# Antibody substitutions against a clostridial RidA family protein

How does an antibody grip a surface where acidic and basic side chains sit side by side, and water competes for every polar group? That is the problem posed by this site on a RidA family protein from Clostridia, where charged residues mingle with tyrosines and aliphatic side chains across helices, strands and loops.

Target sequence: MDMINRYECNGLYARVVEHNGILYFAGRTCGDYEKIEDQTRGILKIIEDTLEAHNSDKRHILRAQIFLKDIARDYQPMNEVWKSWIEPGYEPARVTVQASLAREHSLIEIVVTAVTKEANEE

Starting antibody variable domains: VH: QVQLQESGPGLVKPSETLSLTCTVSGFPANNYVVHWVRQAPGKGLEWLGVIGVKGSTTYNTPFTSRLTISVDTSKNQFSLKLSSVTAADTAVYYCARKDASLLLHWGQGTLVTVSS VL: EIVLTQSPDFQSVTPKEKVTITCRASQSISIFVHWYQQKPDQSPKLLIKHASALQSGIPSRFSGSGSGTDFTLTINSLEAEDAATYYCQQNNKKLLTFGQGTKLEIK

Here is the predicted structure of the unmutated complex.
Amino acid sequence: MDMINRYECNGLYARVVEHNGILYFAGRTCGDYEKIEDQTRGILKIIEDTLEAHNSDKRHILRAQIFLKDIARDYQPMNEVWKSWIEPGYEPARVTVQASLAREHSLIEIVVTAVTKEANEE
Amino acid sequence: QVQLQESGPGLVKPSETLSLTCTVSGFPANNYVVHWVRQAPGKGLEWLGVIGVKGSTTYNTPFTSRLTISVDTSKNQFSLKLSSVTAADTAVYYCARKDASLLLHWGQGTLVTVSS
Amino acid sequence: EIVLTQSPDFQSVTPKEKVTITCRASQSISIFVHWYQQKPDQSPKLLIKHASALQSGIPSRFSGSGSGTDFTLTINSLEAEDAATYYCQQNNKKLLTFGQGTKLEIK
Repeated sequence: MDMINRYECNGLYARVVEHNGILYFAGRTCGDYEKIEDQTRGILKIIEDTLEAHNSDKRHILRAQIFLKDIARDYQPMNEVWKSWIEPGYEPARVTVQASLAREHSLIEIVVTAVTKEANEE
Repeated sequence: QVQLQESGPGLVKPSETLSLTCTVSGFPANNYVVHWVRQAPGKGLEWLGVIGVKGSTTYNTPFTSRLTISVDTSKNQFSLKLSSVTAADTAVYYCARKDASLLLHWGQGTLVTVSS
Repeated sequence: EIVLTQSPDFQSVTPKEKVTITCRASQSISIFVHWYQQKPDQSPKLLIKHASALQSGIPSRFSGSGSGTDFTLTINSLEAEDAATYYCQQNNKKLLTFGQGTKLEIK
């Protein structure tokens, strides 16, 4: 119950850390695509699959932090993808800011915090 | 270096249970999602199922009554059992590790023949 | 279940030709199609991810396009080593499916 579990470790970070039913995700980018919409779709797919693998889903996201390389250009098209993905009534607490990203071709990075389904039932 | 290696009996009699092991190295078995895929000789790829990091499984619809996928973290191994086999279950069986939602790391596959 | 239908099933090809393989999904799968190459007696190898992104180490003569239900793998100047069977695969839903495969042979 008070164990810290770390998944997909690569020597620098874990992609998921779990403690007390809370899932802390590493930030995710998907810089293989030119368009902000495709990078966003790719990231959200990876997040959704990772939630599922950890007995969670997008309804159980508590917080999302979104970092855009160019917020003036990309905020609205990113939001169109986000809106189509998010389920109304289950929106996470969200912040969106401009930042320099670690990878040159990344236009967006998203990090989420979620709870497992078991923790939500208790 | 991520590696997956399937192993199994080679030959299984009809009506018996096919049992396979996927031994993994370069990563802990309980930290990554692993899928199983098979390919009948001369045929296409067929997805069998997946096991999540907490041991939950999802099976392809035709296999839900016969298929069991499991993990033994102490041995760094995944296992597949397919009960009540027929000649139609003759195939090369692969295990594959998911990376960024993709089946990126595959084992070499192991042939299982179902024959009397 | 999402059915992926590839065309053609088989094609005899000449080196340096442009080759196009199609994959049609039974319902919209956004960009969540991936292309694999499989040579005889080998495991599948990822070529293209998310419809159009080239996997690391894959030659640039391979490209992918499409979204929704219609997807295309293109080999722009075929080389002899490209003789293989090609599969599309979707992960839009958690029940993964593959296309039936397209076999390319050198003639």

Numbering runs sequentially along each chain rather than following an antibody scheme. All structures and binding effects here are predicted by computation, and none is measured. Each trial modifies the best design so far, called the template, and is compared with it.

## Trial 1: heavy-chain A100M and light-chain F32W

Q: What happens when heavy-chain A100M and light-chain F32W enlarge two hydrophobic side chains?

A: The pair is predicted to diminish binding sharply and is dropped. In the template, heavy-chain Ala100 in CDR-H3 rests against target Ile46, while light-chain Phe32 in CDR-L1 lies along target Arg41 and Lys45. The variant cannot be placed reliably on the target. Crowding is plausible, but neither substitution can be blamed individually.

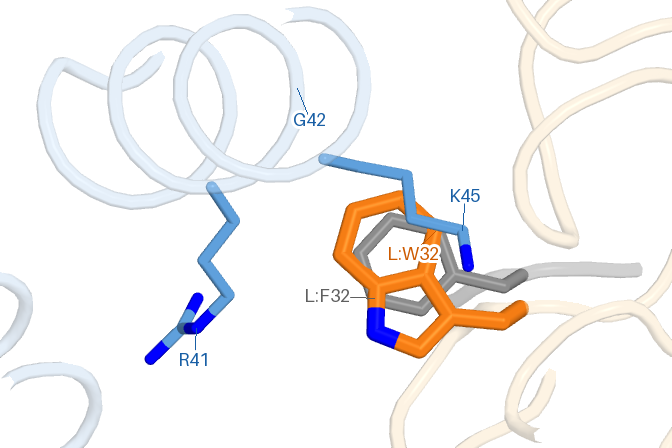
Light-chain F32W, with the old side chain in gray, the new one in orange, and target Arg41, Gly42 and Lys45 in blue. Each close-up shows one of several predicted models, with close polar atoms joined by dashes; a bond that most other predictions lack is treated as absent in the text.

## Trial 2: heavy-chain K98E

Q: How does reversing a CDR-H3 charge with heavy-chain K98E affect the design?

A: It ranks about the same, so the template stays. Heavy-chain Lys98 only grazes target Asp49, and glutamate finds no lasting partner. So marginal a contact may leave little to lose.

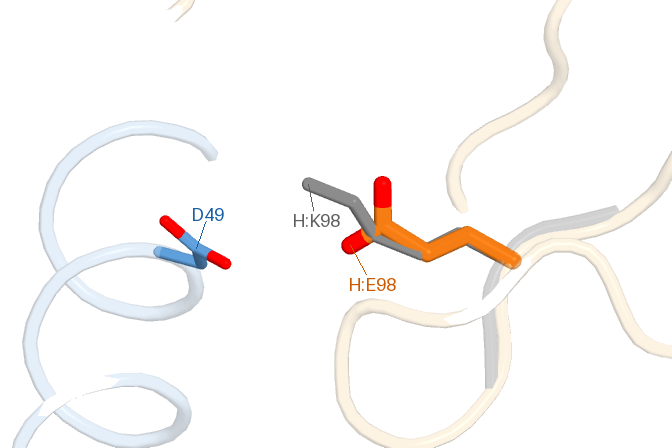
Heavy-chain K98E with target Asp49.

## Trial 3: heavy-chain Y32S and light-chain F32D

Q: What follows when heavy-chain Y32S and light-chain F32D exchange aromatic rings for small polar groups?

A: The variant is a far poorer predicted binder and is set aside. Heavy-chain Tyr32 in CDR-H1 normally leans on target Glu8, and light-chain Phe32 on target Arg41 and Lys45. Without these rings, no dependable bound arrangement emerges, even though aspartate could in principle attract basic neighbours. Lost packing is a likely cause, though the two effects are not separated.

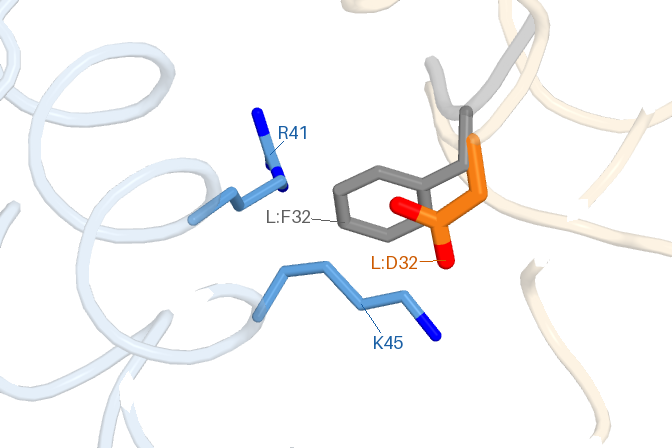
Light-chain F32D with target Arg41 and Lys45.

## Trial 4: heavy-chain N31H

Q: What does heavy-chain N31H do in CDR-H1?

A: It is predicted to boost binding and enters the template. Asparagine sits against target Tyr7. Histidine keeps that contact and adds a hydrogen bond to the backbone of target Arg6. Its ring, both flat and polar, probably suits a strand that offers an aromatic side chain beside accessible backbone.

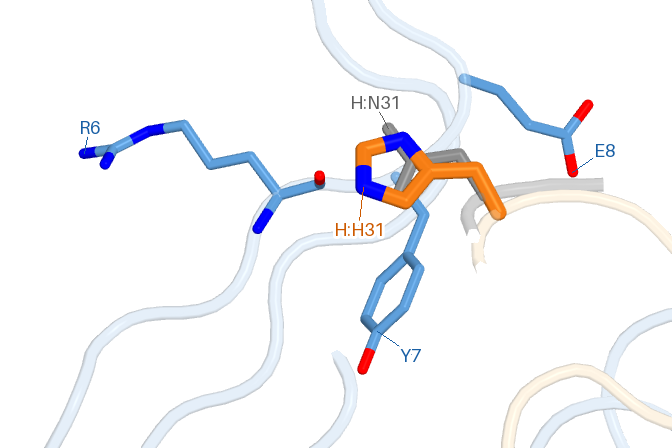
Heavy-chain N31H with target Arg6, Tyr7 and Glu8.

## Trial 5: heavy-chain H31Q and D99E

Q: How do heavy-chain H31Q and D99E fare together?

A: Predicted binding is essentially unchanged, and neither is kept. Heavy-chain Gln31 retains the contacts with target Arg6 and Tyr7, adding hydrogen bonds to the backbone of target Glu8 and Cys9. In CDR-H3, however, glutamate gives up the salt bridge from heavy-chain Asp99 to target Arg15 and finds no replacement. Heavy-chain Val33 also loses touch with target Ala53. These changes may cancel, or each may matter little.

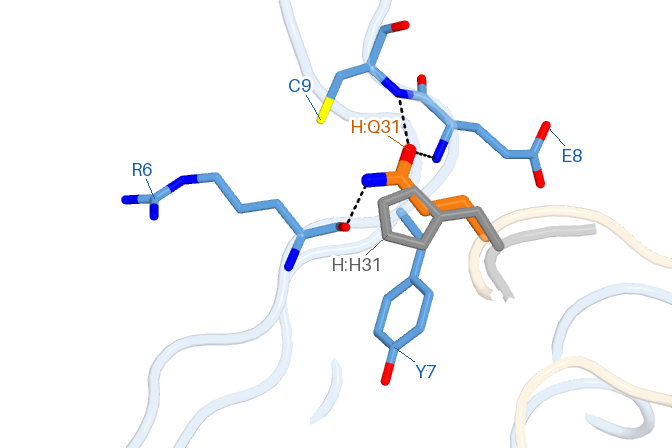
Heavy-chain H31Q with target Arg6, Tyr7, Glu8 and Cys9.

## Trial 6: light-chain F32R

Q: What is the effect of light-chain F32R?

A: It is predicted to be severely damaging, so phenylalanine stays. The ring's contact with target Arg41 and Lys45 gives way to a complex with no trustworthy placement. Those target side chains have hydrocarbon stems that can support a ring, but their positive tips would be expected to repel arginine.

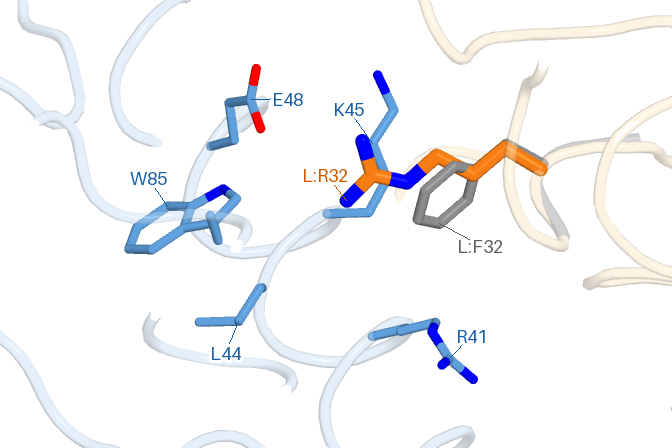
Light-chain F32R with target Arg41, Leu44, Lys45, Glu48 and Trp85.

## Trial 7: heavy-chain Y32T

Q: Where does heavy-chain Y32T leave the design?

A: It ranks far lower, and the template stands. Tyrosine lies against target Glu8, whereas threonine holds no steady contact. Heavy-chain Phe27 now meets that glutamate, evidently without making up the difference. The reach and broad face of tyrosine appear to matter here.

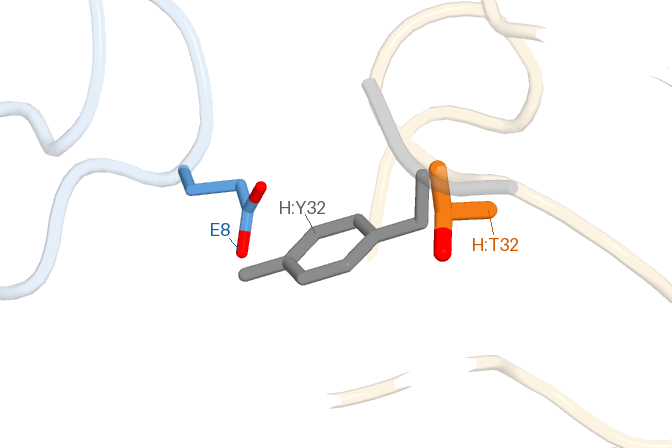
Heavy-chain Y32T with target Glu8.

## Trial 8: heavy-chain S101T

Q: What comes of adding a methyl group to CDR-H3 through heavy-chain S101T?

A: The substitution is predicted to diminish binding and is not retained. Serine touches target Asp49 and hydrogen-bonds to it. Threonine contacts target Lys45, Ile46 and Asp49 but lacks the hydrogen bond, while light-chain Ile31 gains contact with target Tyr33. A hydroxyl well aimed at the acidic residue seems worth more than the extra packing.

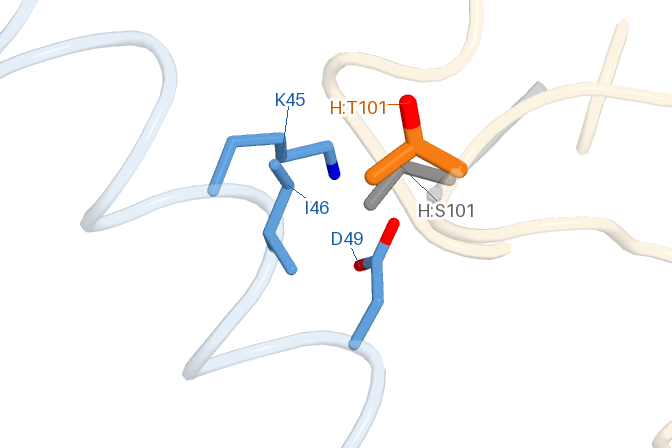
Heavy-chain S101T with target Lys45, Ile46 and Asp49.

## Trial 9: heavy-chain G52F

Q: How does the design respond when heavy-chain G52F puts a ring into CDR-H2?

A: It ranks higher and becomes the template. Glycine scarcely reaches target Ala53, but phenylalanine covers both that residue and target Glu52. Heavy-chain Val53 also gains contact with target Ala53, although heavy-chain Ser101 loses its packing against target Asp49. The ring probably fills unused space beside the helix.

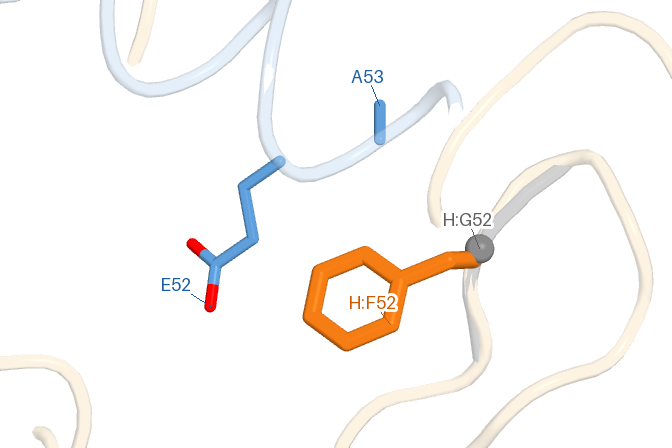
Heavy-chain G52F with target Glu52 and Ala53.

## Trial 10: heavy-chain V53L

Q: What does lengthening the neighbouring side chain with heavy-chain V53L do?

A: It is predicted to be tolerated without benefit, so valine remains. Either residue nestles against target Tyr7, Ala53 and His54 and forms a backbone-to-backbone hydrogen bond with that alanine. The additional carbon reaches no new partner, which fits the unchanged rank.

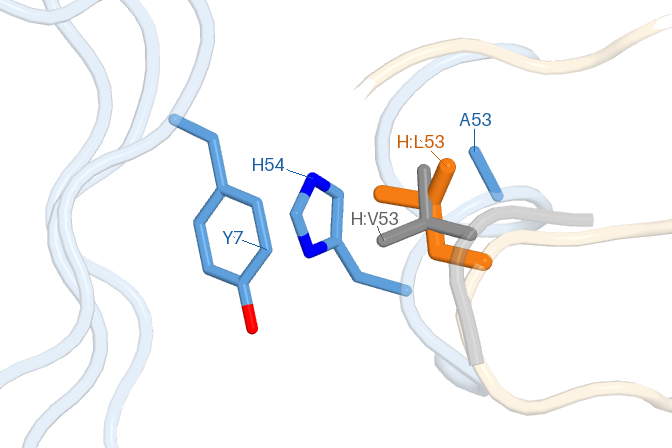
Heavy-chain V53L with target Tyr7, Ala53 and His54.

## Trial 11: heavy-chain H31Q

Q: How does heavy-chain H31Q perform alone?

A: It ranks about level with the template and is not adopted. In this template's model, histidine simply rests on target Tyr7. Glutamine does so too, and hydrogen-bonds to the backbone of target Arg6, Glu8 and Cys9. Meanwhile, heavy-chain Val53 loses its packing and backbone hydrogen bond with target Ala53, possibly offsetting the gain.

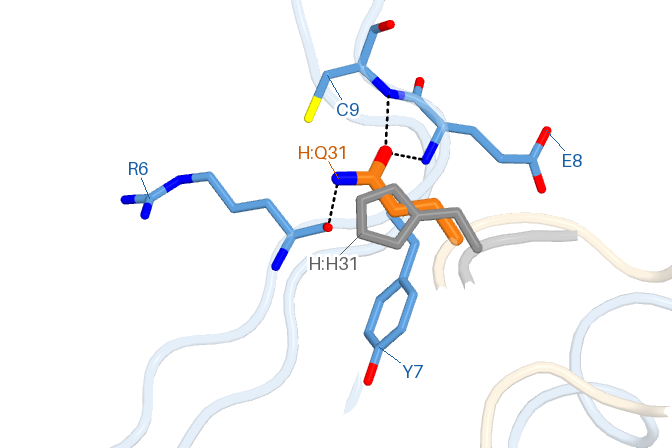
Heavy-chain H31Q with target Arg6, Tyr7, Glu8 and Cys9.

## Trial 12: heavy-chain A100V

Q: What happens when heavy-chain A100V introduces a branched side chain into CDR-H3?

A: The result is a poorer predicted binder, and alanine is kept. Both residues meet target Ile46, and heavy-chain Lys98 even gains packing against target Asp49. The contacts do not explain the decline, though valine may fit awkwardly in limited space.

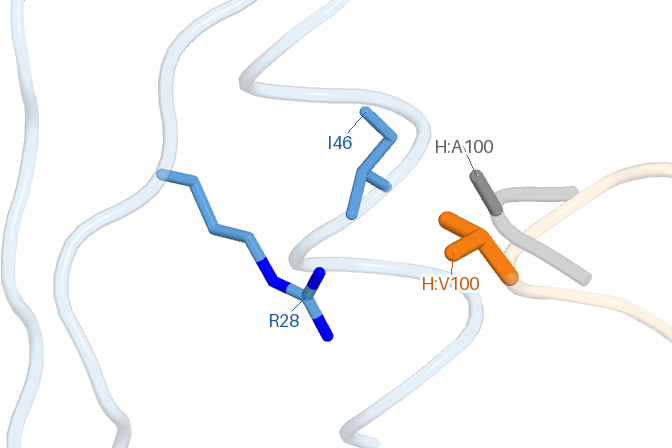
Heavy-chain A100V with target Arg28 and Ile46.

## Trial 13: heavy-chain K98Q and light-chain S52H

Q: What is the combined effect of heavy-chain K98Q and light-chain S52H?

A: The pair is predicted to be advantageous, and both join the template. Heavy-chain Lys98, modelled at this stage in a salt bridge with target Asp49, becomes a glutamine that merely brushes it. In CDR-L2, light-chain Ser52 hardly reaches target Tyr33, whereas histidine settles against it. Contact between the rings may outweigh a dispensable salt bridge, but neither substitution is tested alone.

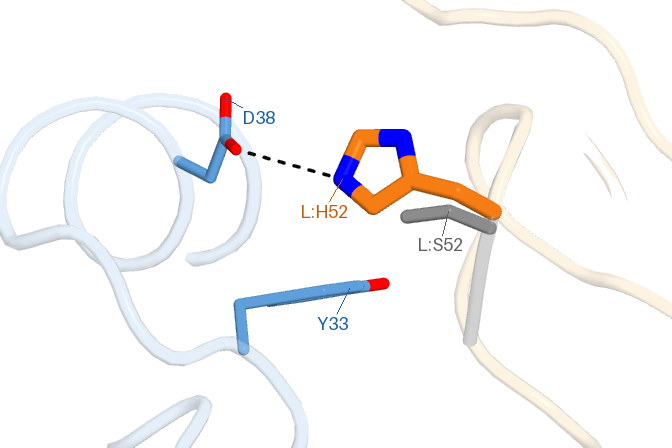
Light-chain S52H with target Tyr33 and Asp38.

## Trial 14: heavy-chain Y32Q and S101F

Q: What results when heavy-chain Y32Q removes one ring and heavy-chain S101F adds another?

A: The variant ranks far lower and is discarded. In the template, heavy-chain Tyr32 contacts target Glu8 and heavy-chain Ser101 hydrogen-bonds to target Asp49. The altered antibody has no convincing position on the target. Single substitutions at both sites have ranked lower, so either or both could be responsible.

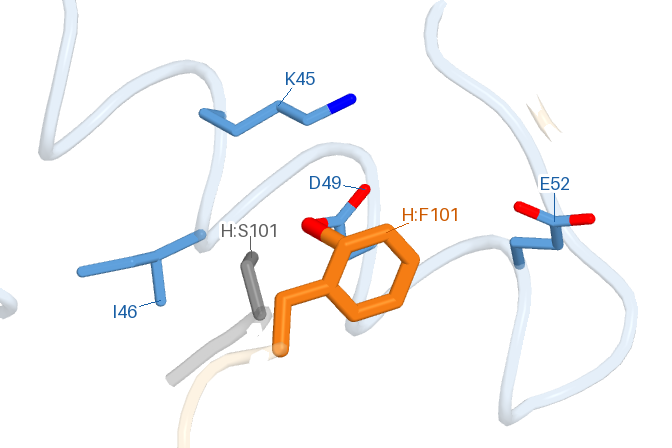
Heavy-chain S101F with target Lys45, Ile46, Asp49 and Glu52.

## Trial 15: light-chain N91Q

Q: How does extending an amide side chain in CDR-L3 with light-chain N91Q turn out?

A: It is predicted to diminish binding greatly, so asparagine stays. A backbone hydrogen bond with target Lys45 survives, but packing against that lysine disappears. Heavy-chain Phe52 and Ala100 lose contact with target Glu52 and Ile46, respectively, and heavy-chain Val53 loses its backbone hydrogen bond with target Ala53. Although light-chain His50 gains a backbone hydrogen bond with target Tyr33, the scattered losses suggest that the longer side chain shifts the whole interface.

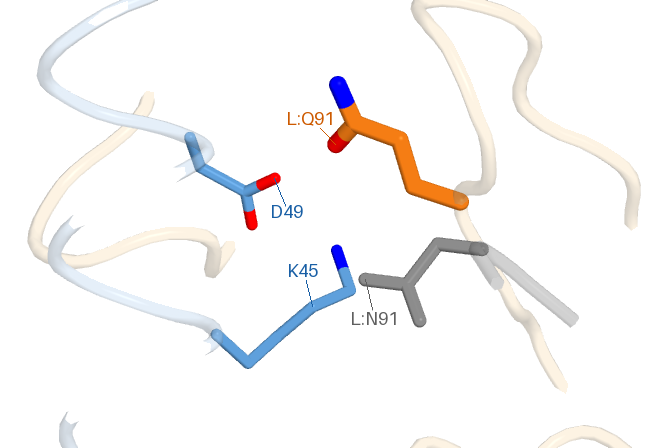
Light-chain N91Q with target Lys45 and Asp49.

## Trial 16: heavy-chain H31Q and light-chain L95P

Q: What happens when heavy-chain H31Q accompanies light-chain L95P?

A: The combination is a better predicted binder, and both are carried forward. Here heavy-chain His31 contacts target Tyr7 and hydrogen-bonds to the backbone of target Arg6 and Glu8. Glutamine keeps these interactions and extends the bonding to target Cys9. Neither leucine nor proline at light-chain position 95 makes sustained target contact. Proline might stiffen CDR-L3, a tempting inference because H31Q alone is neutral on an earlier template, but the gain can be assigned only to the pair.

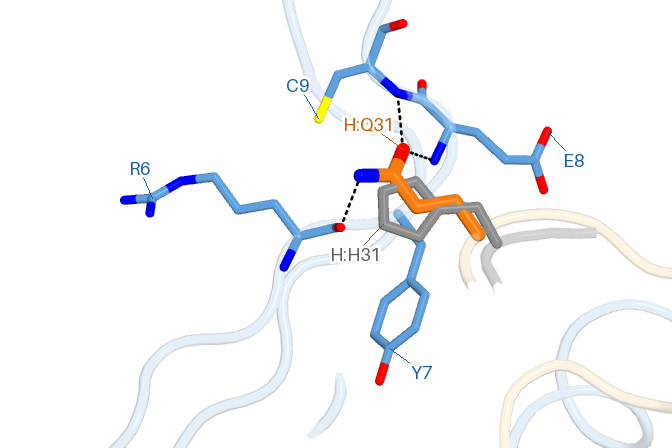
Heavy-chain H31Q with target Arg6, Tyr7, Glu8 and Cys9.

## The resulting design and what the target wants

The best design overall comes from trial 16 and ranks far higher than the start. It carries heavy-chain N31Q, G52F and K98Q, with light-chain S52H and L95P, and its interface is predicted with confidence.

Final sequences: VH: QVQLQESGPGLVKPSETLSLTCTVSGFPANQYVVHWVRQAPGKGLEWLGVIFVKGSTTYNTPFTSRLTISVDTSKNQFSLKLSSVTAADTAVYYCARQDASLLLHWGQGTLVTVSS VL: EIVLTQSPDFQSVTPKEKVTITCRASQSISIFVHWYQQKPDQSPKLLIKHAHALQSGIPSRFSGSGSGTDFTLTINSLEAEDAATYYCQQNNKKPLTFGQGTKLEIK

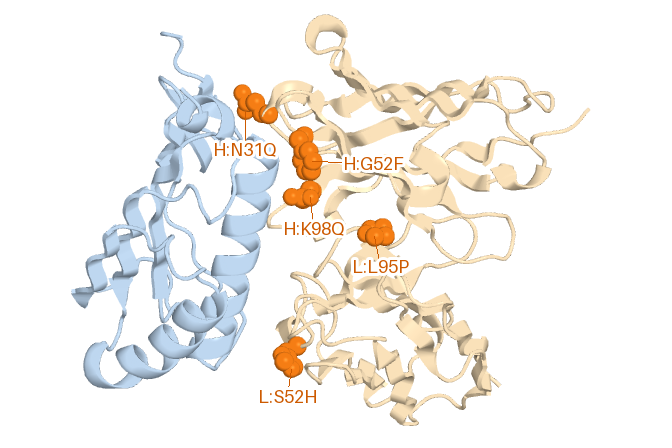
The whole final complex, with the target in pale blue, the binder in pale orange and side chains that differ from the start as orange spheres.

Despite the site's many charges, the predictions favor aromatic rings laid against its charged side chains: heavy-chain Tyr32 on target Glu8, heavy-chain Phe52 on target Glu52 and neighbouring Ala53, and light-chain Phe32 on target Arg41 and Lys45. At heavy-chain position 31, they favor histidine or glutamine, which can touch target Tyr7 while hydrogen-bonding to nearby backbone.

Against target Lys45, Ile46 and Asp49, the preference is for compact residues: light-chain Asn91, heavy-chain Ala100 and heavy-chain Ser101, respectively. Even one added carbon at any of these positions lowers the rank. Heavy-chain position 53 is more forgiving, accepting valine or leucine, and heavy-chain position 98 needs no positive charge.

The final model also has salt bridges from heavy-chain Lys54 to target Glu18, light-chain Lys49 to target Asp32 and light-chain Lys94 to target Glu52, with light-chain His50 and Ala53 against target Tyr33. No trial tests their importance.

The predictions argue against trading the ring at position 32 of either chain for a small or charged group, enlarging the compact residues that face the helix, and assuming that added contacts alone make a better design.